# Shaping a minibinder for the bacterial UPF0102 protein A2341_10860

The starting design is an 80-residue minibinder that lays two helices against the bacterial UPF0102 protein A2341_10860. Every structure here is predicted, and every outcome is computed from the modelled interface rather than measured.

Target sequence: MRETTTRRGQRAESLAATYLEGLGYRIVARNFHARGGEIDIIAFDGEVLCFVEVRSRQGVKFGTPLETIDRRKIRRVATAARSYLEKLERPWPRMRFDAVGIVMSVPPNIELVRDAFEAG

Starting design: MSRRRRRRRRMREELEEMPRFLAQSLKYIFIMLRAFIRAVEEGDEEKAEEKLEDLIQYLEEFVQALIEFVERVEEFAREQ

Computed backbone of the complex, before any changes:
């Protein structure tokens, strides 16, 4: 039984959420959409508000899909992050952009990179 | 490279990678278990069920991969 691309993406996000929660992150939003951007997971790592990009691919090849985050995606994440921050009561917390890369092997291989990119 | 030499090389590579695979898989299993425990401690039954399902699926895949690896090693050993 092969999973469709949509179902594999849903599992990848579930694995990312579970992995982050197991590391002590507190997830406050998933699949946040704003004009001009979106963020897969928004979570606190202690007092740091993290905007987390989840990337996945099939296969057994070594390496994570995180090597393919381009500048347009970074801008879209930054746009959505600003929108989310504007909805918070002031003042803004310290923030970070993290990434979770998942190779959908059997079993999956999961990697978290804290501070994976900068939005500015 | 002959078929026999290629088979030995692949087995050697797999054996060399197995300790890292085991260590990483066990790490993920305990991380996912902690996520389940946190959901239970929070009293969030729906989340706890979701985390348990994730963990069970991962465990089934891990055990299957390990069984298949053991079978490959045993078959290789019988052919030597």
């Amino acid at each position: 039984m092969r999973e469709t691309t949509t179902r594999r993406g849903q599992r990848a996000e579930s694995l990312a959420a579970t992995y982050l929660e197991g590391l002590g992150y507190r997830i406050v939003a998933r699949n946040f959409h704003a004009r001009g951007g979106e963020i897969d997971i928004i979570a606190f790592d202690g007092e740091v508000l993290c905007f987390v990009e989840v990337r996945s691919r099939q296969g057994v090849k070594f390496g994570t899909p995180l090597e393919t985050i381009d500048r347009r995606k970074i801008r879209r994440v930054a746009t959505a992050a600003r929108s989310y921050l504007e909805k918070l009561e002031r003042p803004w917390p310290r923030m970070r952009f993290d990434a979770v890369g998942i190779v959908m092997s059997v079993p999956p291989n999961i990697e978290l990179v804290r501070d994976a990119f900068e939005a500015g | 490279m002959s078929r026999r030499r290629r088979r030995r090389r692949r087995m050697r590579e797999e054996l060399e990678e197995m300790p890292r695979f085991l260590a990483q898989s066990l790490k993920y299993i305990f991380i996912m278990l902690r996520a389940f425990i946190r959901a239970v401690e929070e009293g969030d039954e729906e989340k706890a069920e979701e985390k348990l399902e994730d963990l069970i699926q991962y465990l089934e895949e891990f055990v299957q991969a390990l069984i298949e690896f053991v079978e490959r090693v045993e078959e290789f050993a019988r052919e030597q």

The binder's first helix sets Ile31, Met32 and Ala35 against a helical stretch of the target, from Thr18 to Leu23. Binder Tyr28 reaches target Tyr19, Asn109 and Ile110, while binder Arg38 hydrogen-bonds to the target backbone at Glu21 and Tyr25.

On the binder's second helix, Lys47, Lys51 and Asp54 face a polar strip formed by target Ser14, Thr18 and Glu21. Farther along, binder Tyr58 and Glu61 rest against the target loop running from Val106 to Pro108.

## The polar face of the target helix

Q: What does K51Y/Q64E do to the starting design?

A: The pair is predicted to be very harmful. Both changes lie on the second helix, where Lys51 had a hydrogen bond to target Thr18 and a salt bridge to target Glu21, and Gln64 had no lasting contact. The variant cannot be placed reliably on the target, so neither change can be singled out. The starting design remains the running best.

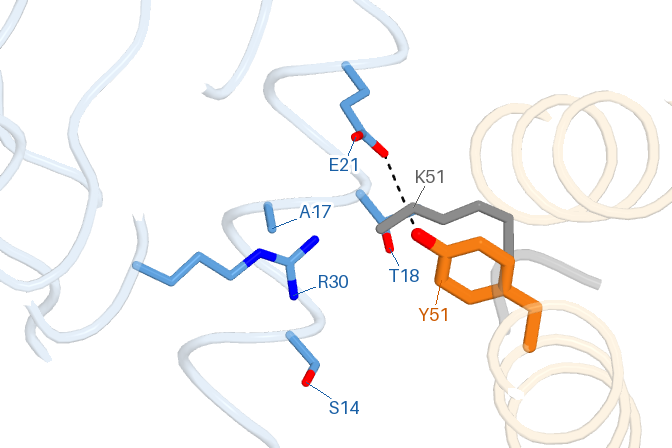
K51Y near target Ser14, Thr18, Glu21 and Arg30, with the old side chain gray, the new one orange and target residues blue. Dashes in these pictures mark polar contacts in a single prediction; the text counts only contacts that most of the models share.

Q: How does K51Y/D54N fare?

A: This step is predicted to be helpful, and both changes enter the running best. Binder Tyr51 lies against target Thr18 and Glu21, giving up lysine's polar bonds but removing a positive charge near target Arg30. Binder Asn54 keeps aspartate's hydrogen bonds to target Ser14 and Thr18, adds one to the Ser14 backbone and touches target Leu15. Its amide can donate hydrogen bonds as well as accept them, which may suit this strip. Binder Glu50 also gains bonds to target Ser14 and Arg30. The credit belongs to the pair.

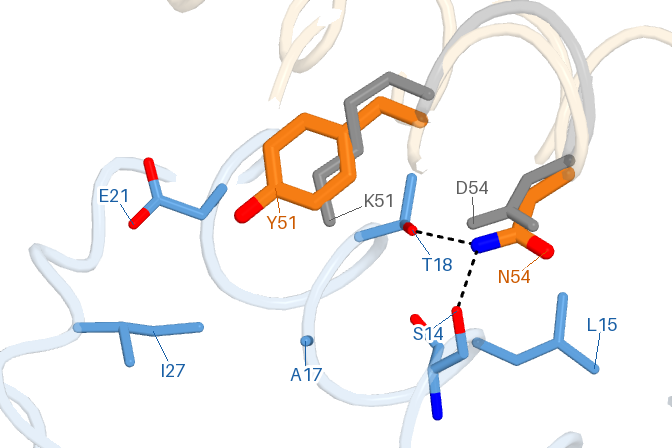
K51Y/D54N beside target Ser14, Leu15, Thr18 and Glu21.

## The edges of the binder's first helix

Q: What comes of Q24R?

A: It is predicted to be harmless but brings no gain, so it is not kept. Binder Gln24 only grazes target Asn109, whereas the longer arginine hydrogen-bonds to it. A salt bridge also appears between binder Glu68 and target Lys61. Such bonds may earn little because water competes for the same groups.

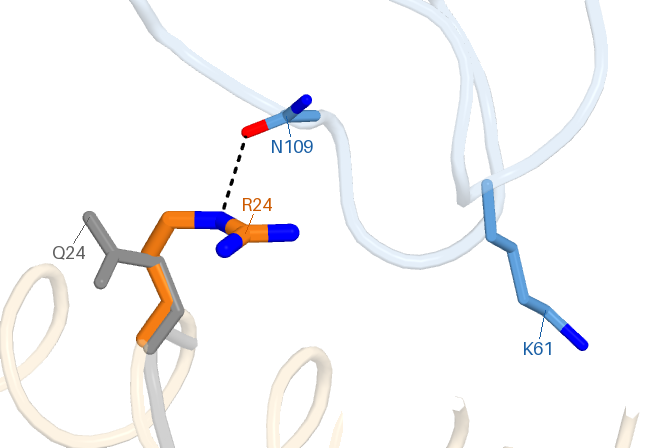
Q24R with target Lys61 and Asn109.

Q: What is the effect of R34K?

A: The prediction is neutral, and Arg34 stays. Either positive side chain just brushes target Gly22. Binder Arg38 no longer sits near the like charge of target Arg26, but that makes no evident difference.

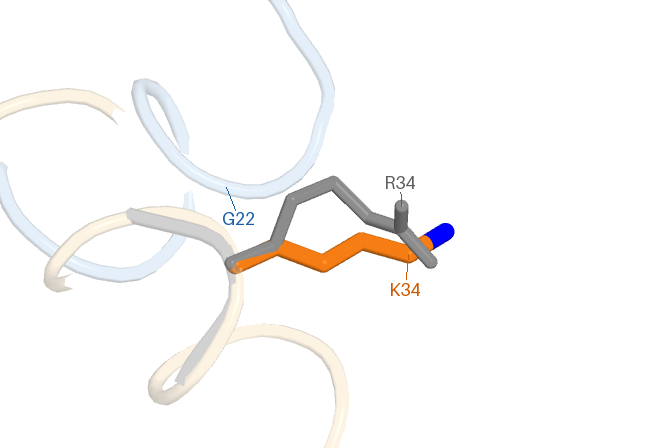
R34K next to target Gly22.

## Along the binder's second helix

Q: Where does K47V/E61K lead?

A: The combination is predicted to be strongly harmful and is dropped. Valine cannot make the salt bridge from binder Lys47 to target Glu21. Binder Glu61 lay against target Val106 and Pro107, and reversing its charge could repel nearby target Arg11. With no dependable model of the complex, these remain possibilities.

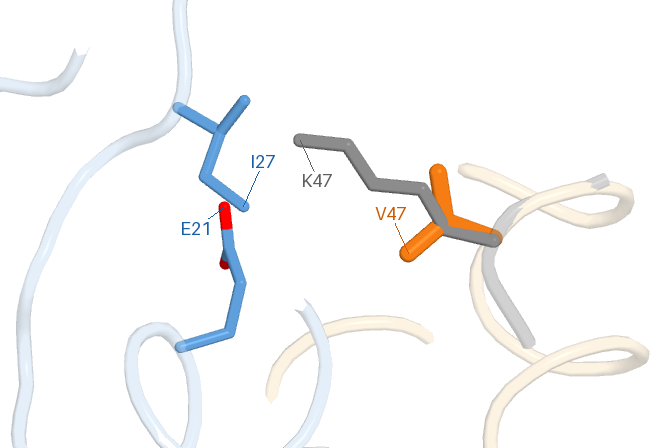
K47V, with the variant laid onto the earlier design's pose, near target Glu21 and Ile27.

Q: What happens with A65S?

A: This change alone is predicted to be very harmful, so Ala65 is retained. The binder's alanine lightly touches target Val106 and Pro107, and the serine variant finds no convincing placement. A hydroxyl may be costly in this nonpolar spot, and serine favors helices less, but so light a contact hardly explains so large a loss.

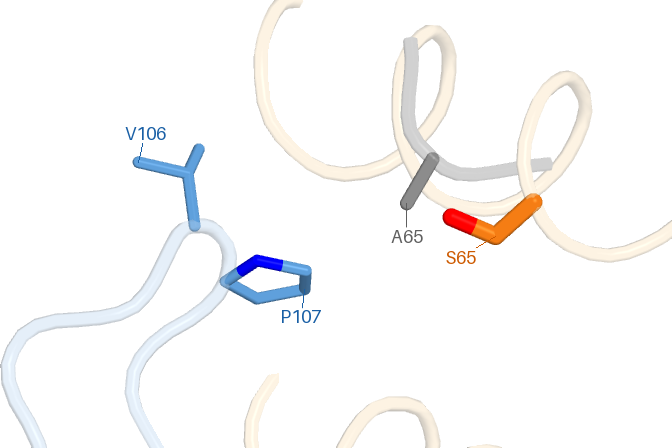
A65S beside target Val106 and Pro107.

## Between target Tyr19 and Ile110

Q: How does Y28F/K47I compare with the running best?

A: It comes out about level, a harmless step by prediction, and is not adopted. On the first helix, Phe28 still meets target Tyr19, Asn109 and Ile110, but lacks the hydroxyl that bonded to Asn109 and the Ile110 backbone. On the second, Ile47 loses the salt bridge to target Glu21. These polar bonds seem dispensable, though new contacts from binder Arg34 to target Gly22 and binder Tyr51 to target Ala17 may compensate.

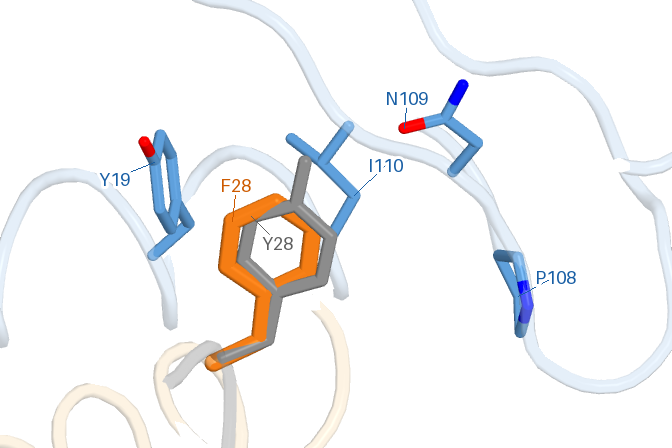
Y28F among target Tyr19, Pro108, Asn109 and Ile110.

Q: And Y28L/E50W?

A: Together they are predicted to be severely harmful, and neither is kept. Leucine removes the binder's ring beside target Tyr19, while bulky tryptophan replaces the second-helix glutamate that hydrogen-bonded to target Ser14 and paired with target Arg30. No trustworthy arrangement emerges to show which matters more.

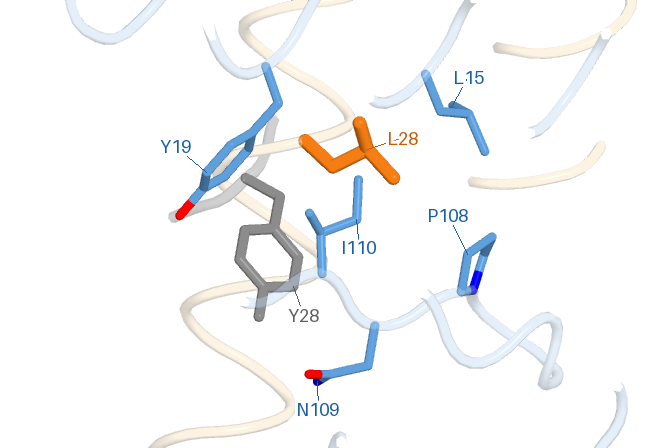
Y28L with target Leu15, Tyr19, Asn109 and Ile110.

## Around target Pro107 and Gly22

Q: What does R34V/E61Y bring?

A: A harmful result is predicted, leaving the running best unchanged. Binder Val34 sits more firmly against target Gly22 than arginine did. Binder Tyr61 keeps glutamate's contacts with target Val106 and Pro107 and adds Pro108. The added contact does not explain the decline, though losing a negative charge near target Arg11 might contribute.

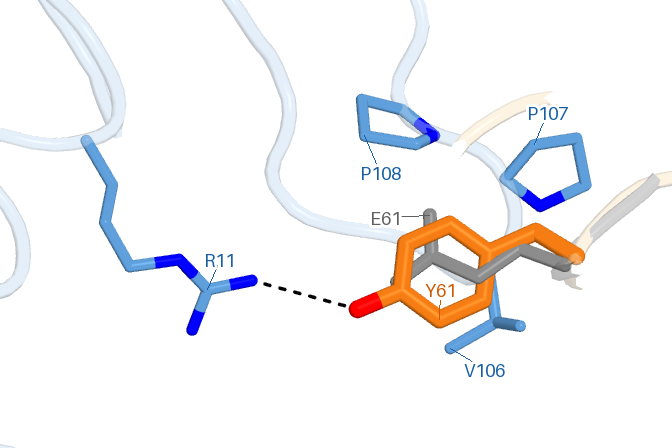
E61Y near target Arg11, Val106, Pro107 and Pro108.

Q: How does the design respond to F62R?

A: The change is predicted to be harmful and is set aside. On the second helix, arginine makes fuller contact with target Pro107 than phenylalanine did. However, binder Phe21 loses that same proline, and binder Tyr28 no longer rests against target Asn109. A charge here may unsettle the nonpolar packing nearby.

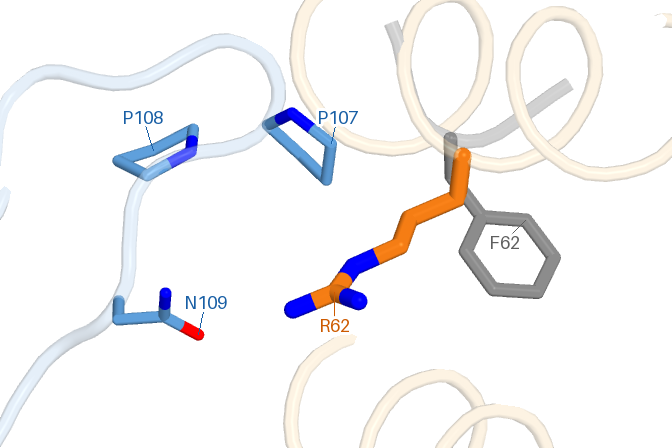
F62R beside target Pro107, Pro108 and Asn109.

Q: What follows from A35L/N54H?

A: The pair is predicted to be highly harmful and goes no further. Binder Leu35 touches target Thr18 and Gly22, where alanine met Thr18 and Glu21. Binder His54 loses asparagine's hydrogen bonds to target Ser14 and Thr18 and finds no stable partner. The binder shifts, its Phe21 leaving target Pro107 for Val103 and Asn109. Either larger side chain may fit poorly against the target helix.

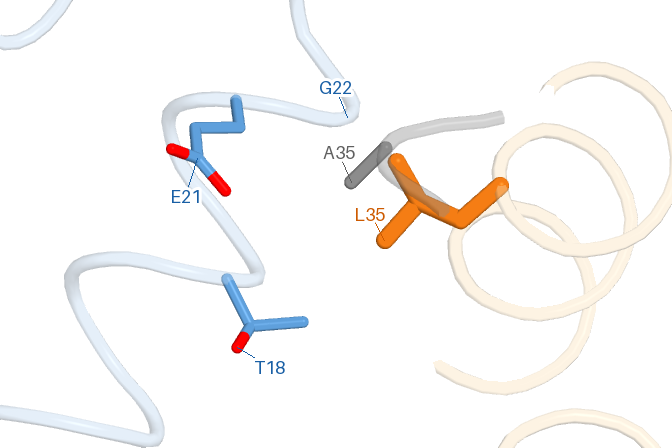
A35L against target Thr18, Glu21 and Gly22.

Q: What about F62W?

A: Tryptophan is predicted to be harmless, with no advantage, so the binder keeps Phe62. The larger ring turns a glancing touch on target Pro107 into fuller contact, without the losses that accompanied arginine. This suggests that the position accommodates aromatic rings better than a charged chain.

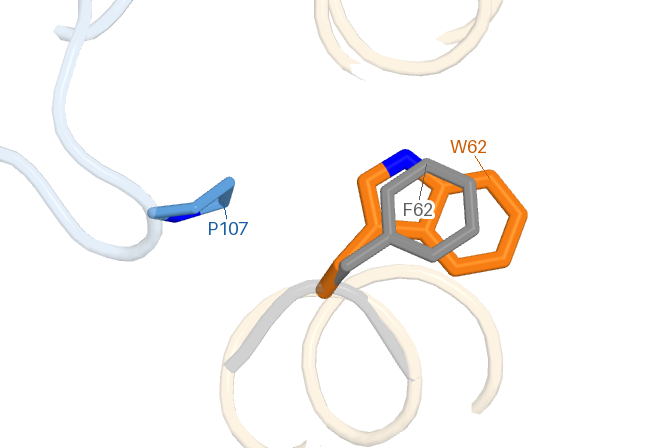
F62W next to target Pro107.

## The middle of the binder's first helix

Q: What does Y28T do?

A: It is predicted to be helpful, and Thr28 joins the running best. Threonine keeps the contact with target Tyr19 but gives up everything tyrosine did at target Asn109 and Ile110. Binder Arg34 gains a hydrogen bond to the backbone of target Gly22, and binder Arg38 is no longer close to target Arg26. Both effects have also appeared in neutral steps, so the contacts do not fully explain the gain. Perhaps the smaller residue lets the helix settle more comfortably.

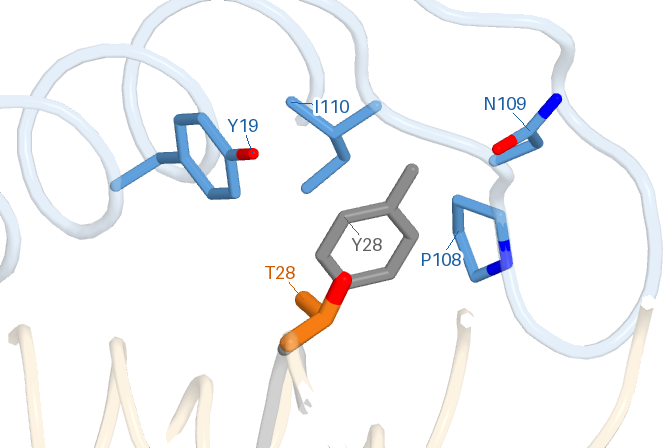
Y28T with target Tyr19, Pro108, Asn109 and Ile110.

Q: How does Q24R/M32F turn out?

A: The step is predicted to be very harmful and is discarded. Binder Arg24 bonds to target Asn109, where glutamine had no regular partner. Binder Met32 touched target Thr18, while phenylalanine also reaches Leu15, Tyr19, Pro108 and Ile110. Yet the binder moves, separating its Phe21 from target Pro107 and breaking the salt bridge from its Arg38 to target Glu21. Since Q24R alone was neutral, albeit in an earlier design, the ring acting as a wedge is the likelier cause.

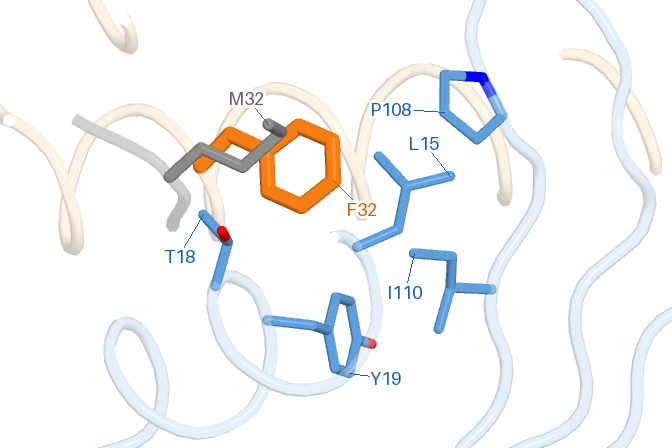
M32F among target Leu15, Thr18, Tyr19, Pro108 and Ile110.

## The target's loops and the helix around Glu21

Q: What is the result of F21H/Q64E?

A: It is predicted to be neutral and is not carried forward. On the first helix, Phe21 touches target Lys61, Phe62 and Pro107, while histidine retains only Phe62. Binder Glu17 loses its contact with that target ring. Binder Glu64 skims target Val106, where glutamine had no consistent contact. Q64E is therefore tolerable in this setting, despite its presence in the first step.

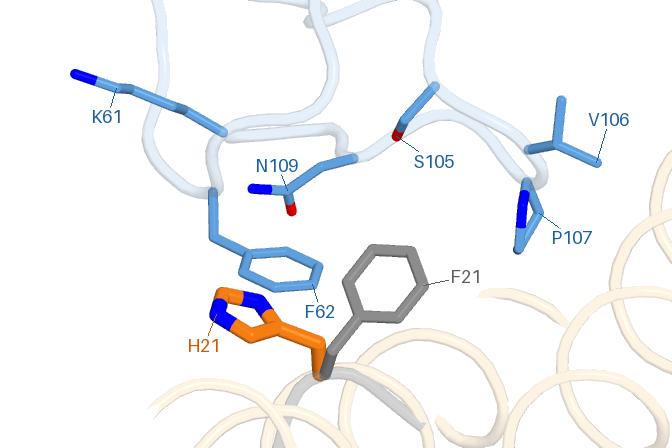
F21H near target Lys61, Phe62, Val106 and Pro107.

Q: Where does A35E/E61A leave the design?

A: These changes are predicted to be severely harmful, and the running best stands. Glutamate puts bulk and negative charge where binder Ala35 nestled against target Thr18 and the negative Glu21. Alanine removes binder Glu61's salt bridge to target Arg11 and shortens its reach toward Val106 and Pro107. Either could matter, but the variant's placement is too uncertain to tell.

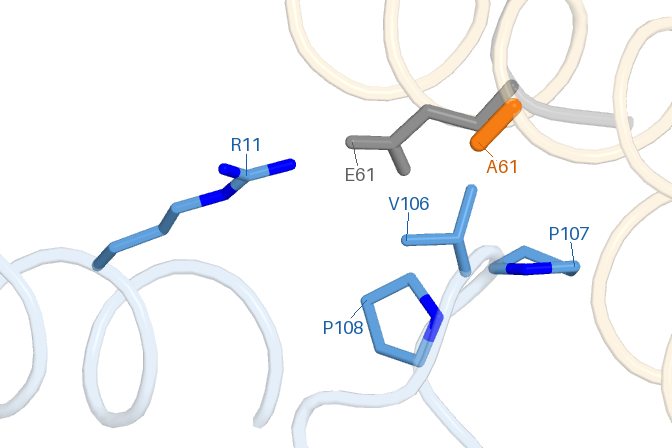
E61A with target Arg11, Val106, Pro107 and Pro108.

Q: What does F21H do by itself?

A: It is predicted to be harmless, without benefit, and binder Phe21 stays. Histidine again touches only target Phe62, which binder Glu17 again loses, and binder Arg34 releases the backbone of target Gly22. A smaller, more polar ring appears sufficient here.

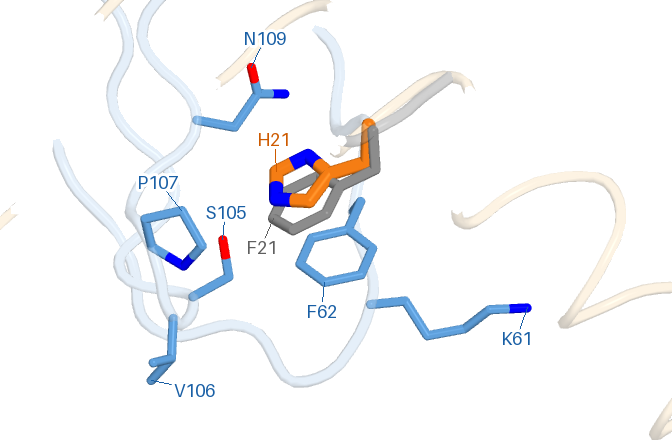
F21H beside target Lys61, Phe62 and Pro107.

Q: How does R34M/Y51L perform?

A: The pair is predicted to be harmful and is not kept. Binder Met34 touches target Gly22 but cannot make arginine's hydrogen bond. Binder Leu51 keeps tyrosine's contact with target Thr18 but loses Glu21. Binder Arg38 also loses its salt bridge to target Glu21 and its bond to the target's Tyr25 backbone. A loosened hold on this end of the target helix may explain the decline, though neither change is isolated.

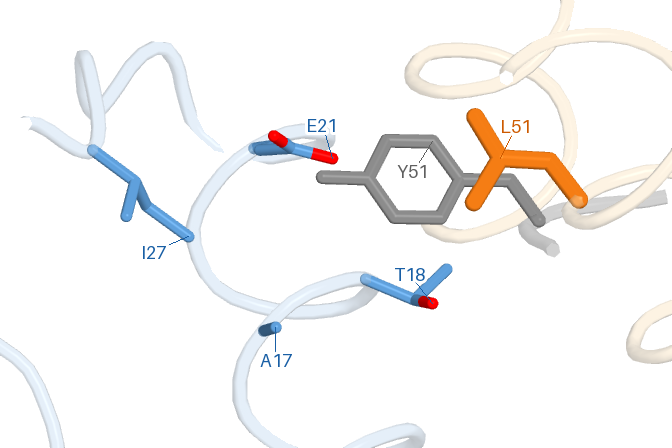
Y51L near target Ala17, Thr18, Glu21 and Ile27.

Q: What comes of F21H/F62H?

A: The prediction is for a harmless step, about even with the running best, and neither change is adopted. Binder His21 again keeps only target Phe62, and binder His62 grazes target Pro107 as phenylalanine did. Binder Arg34 trades its hydrogen bond to target Gly22 for simple contact. Both changed positions seem to accept a different aromatic ring.

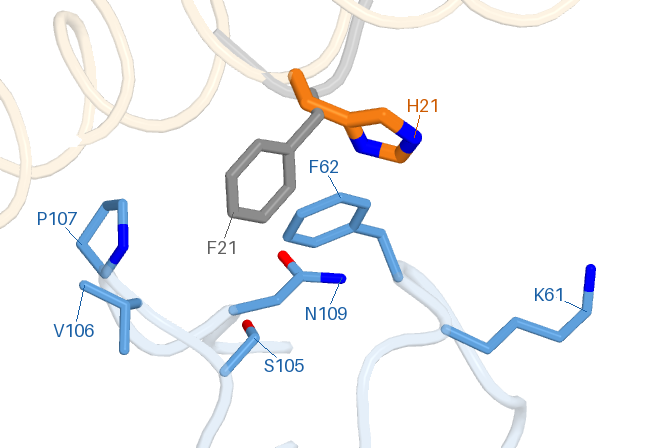
F21H with target Lys61, Phe62, Pro107 and Asn109.

## The whole interface

The best design overall carries Y28T/K51Y/D54N. It is predicted to be far better than the start, and its interface is modelled with confidence.

Final design: MSRRRRRRRRMREELEEMPRFLAQSLKTIFIMLRAFIRAVEEGDEEKAEEYLENLIQYLEEFVQALIEFVERVEEFAREQ

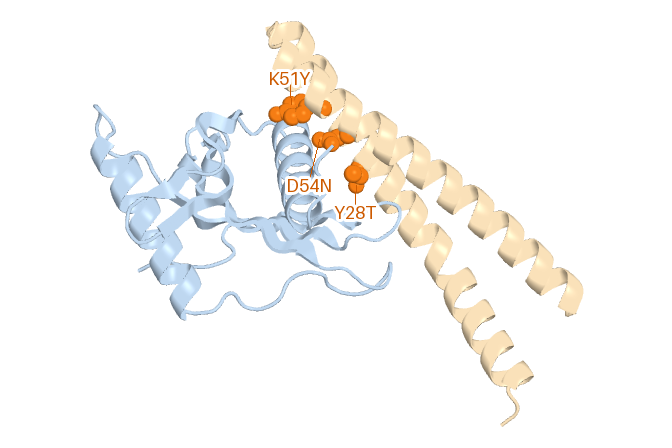
The final complex, with the target pale blue, the binder pale orange and side chains that differ from the start as orange spheres.

The predictions favor a close fit along the target helix. On the binder's first helix, that means a small Thr28 against target Tyr19, nonpolar Ile31, Met32 and Ala35 alongside it, and Arg38 bonding to the target backbone at Glu21 and Tyr25. On the second helix, they favor Tyr51 and Asn54 together: a ring over target Thr18 and Glu21, and an amide bonding to target Ser14 and Thr18. The binder's acidic Glu50 and Glu61 complement target Arg30 and Arg11, although their value is inferred only from contacts and paired changes.

By the target loops, binder Tyr58 covers target Pro107 and Pro108, and the predictions favor alanine at binder position 65 and aromatic rings at 21 and 62. They disfavor serine at 65 and arginine at 62. Paired changes also caution against larger residues at binder positions 32, 35 and 54, and against replacing Glu61. Extra contacts are not worth pursuing for their own sake, especially when they move the binder from its modelled seat on the target helix.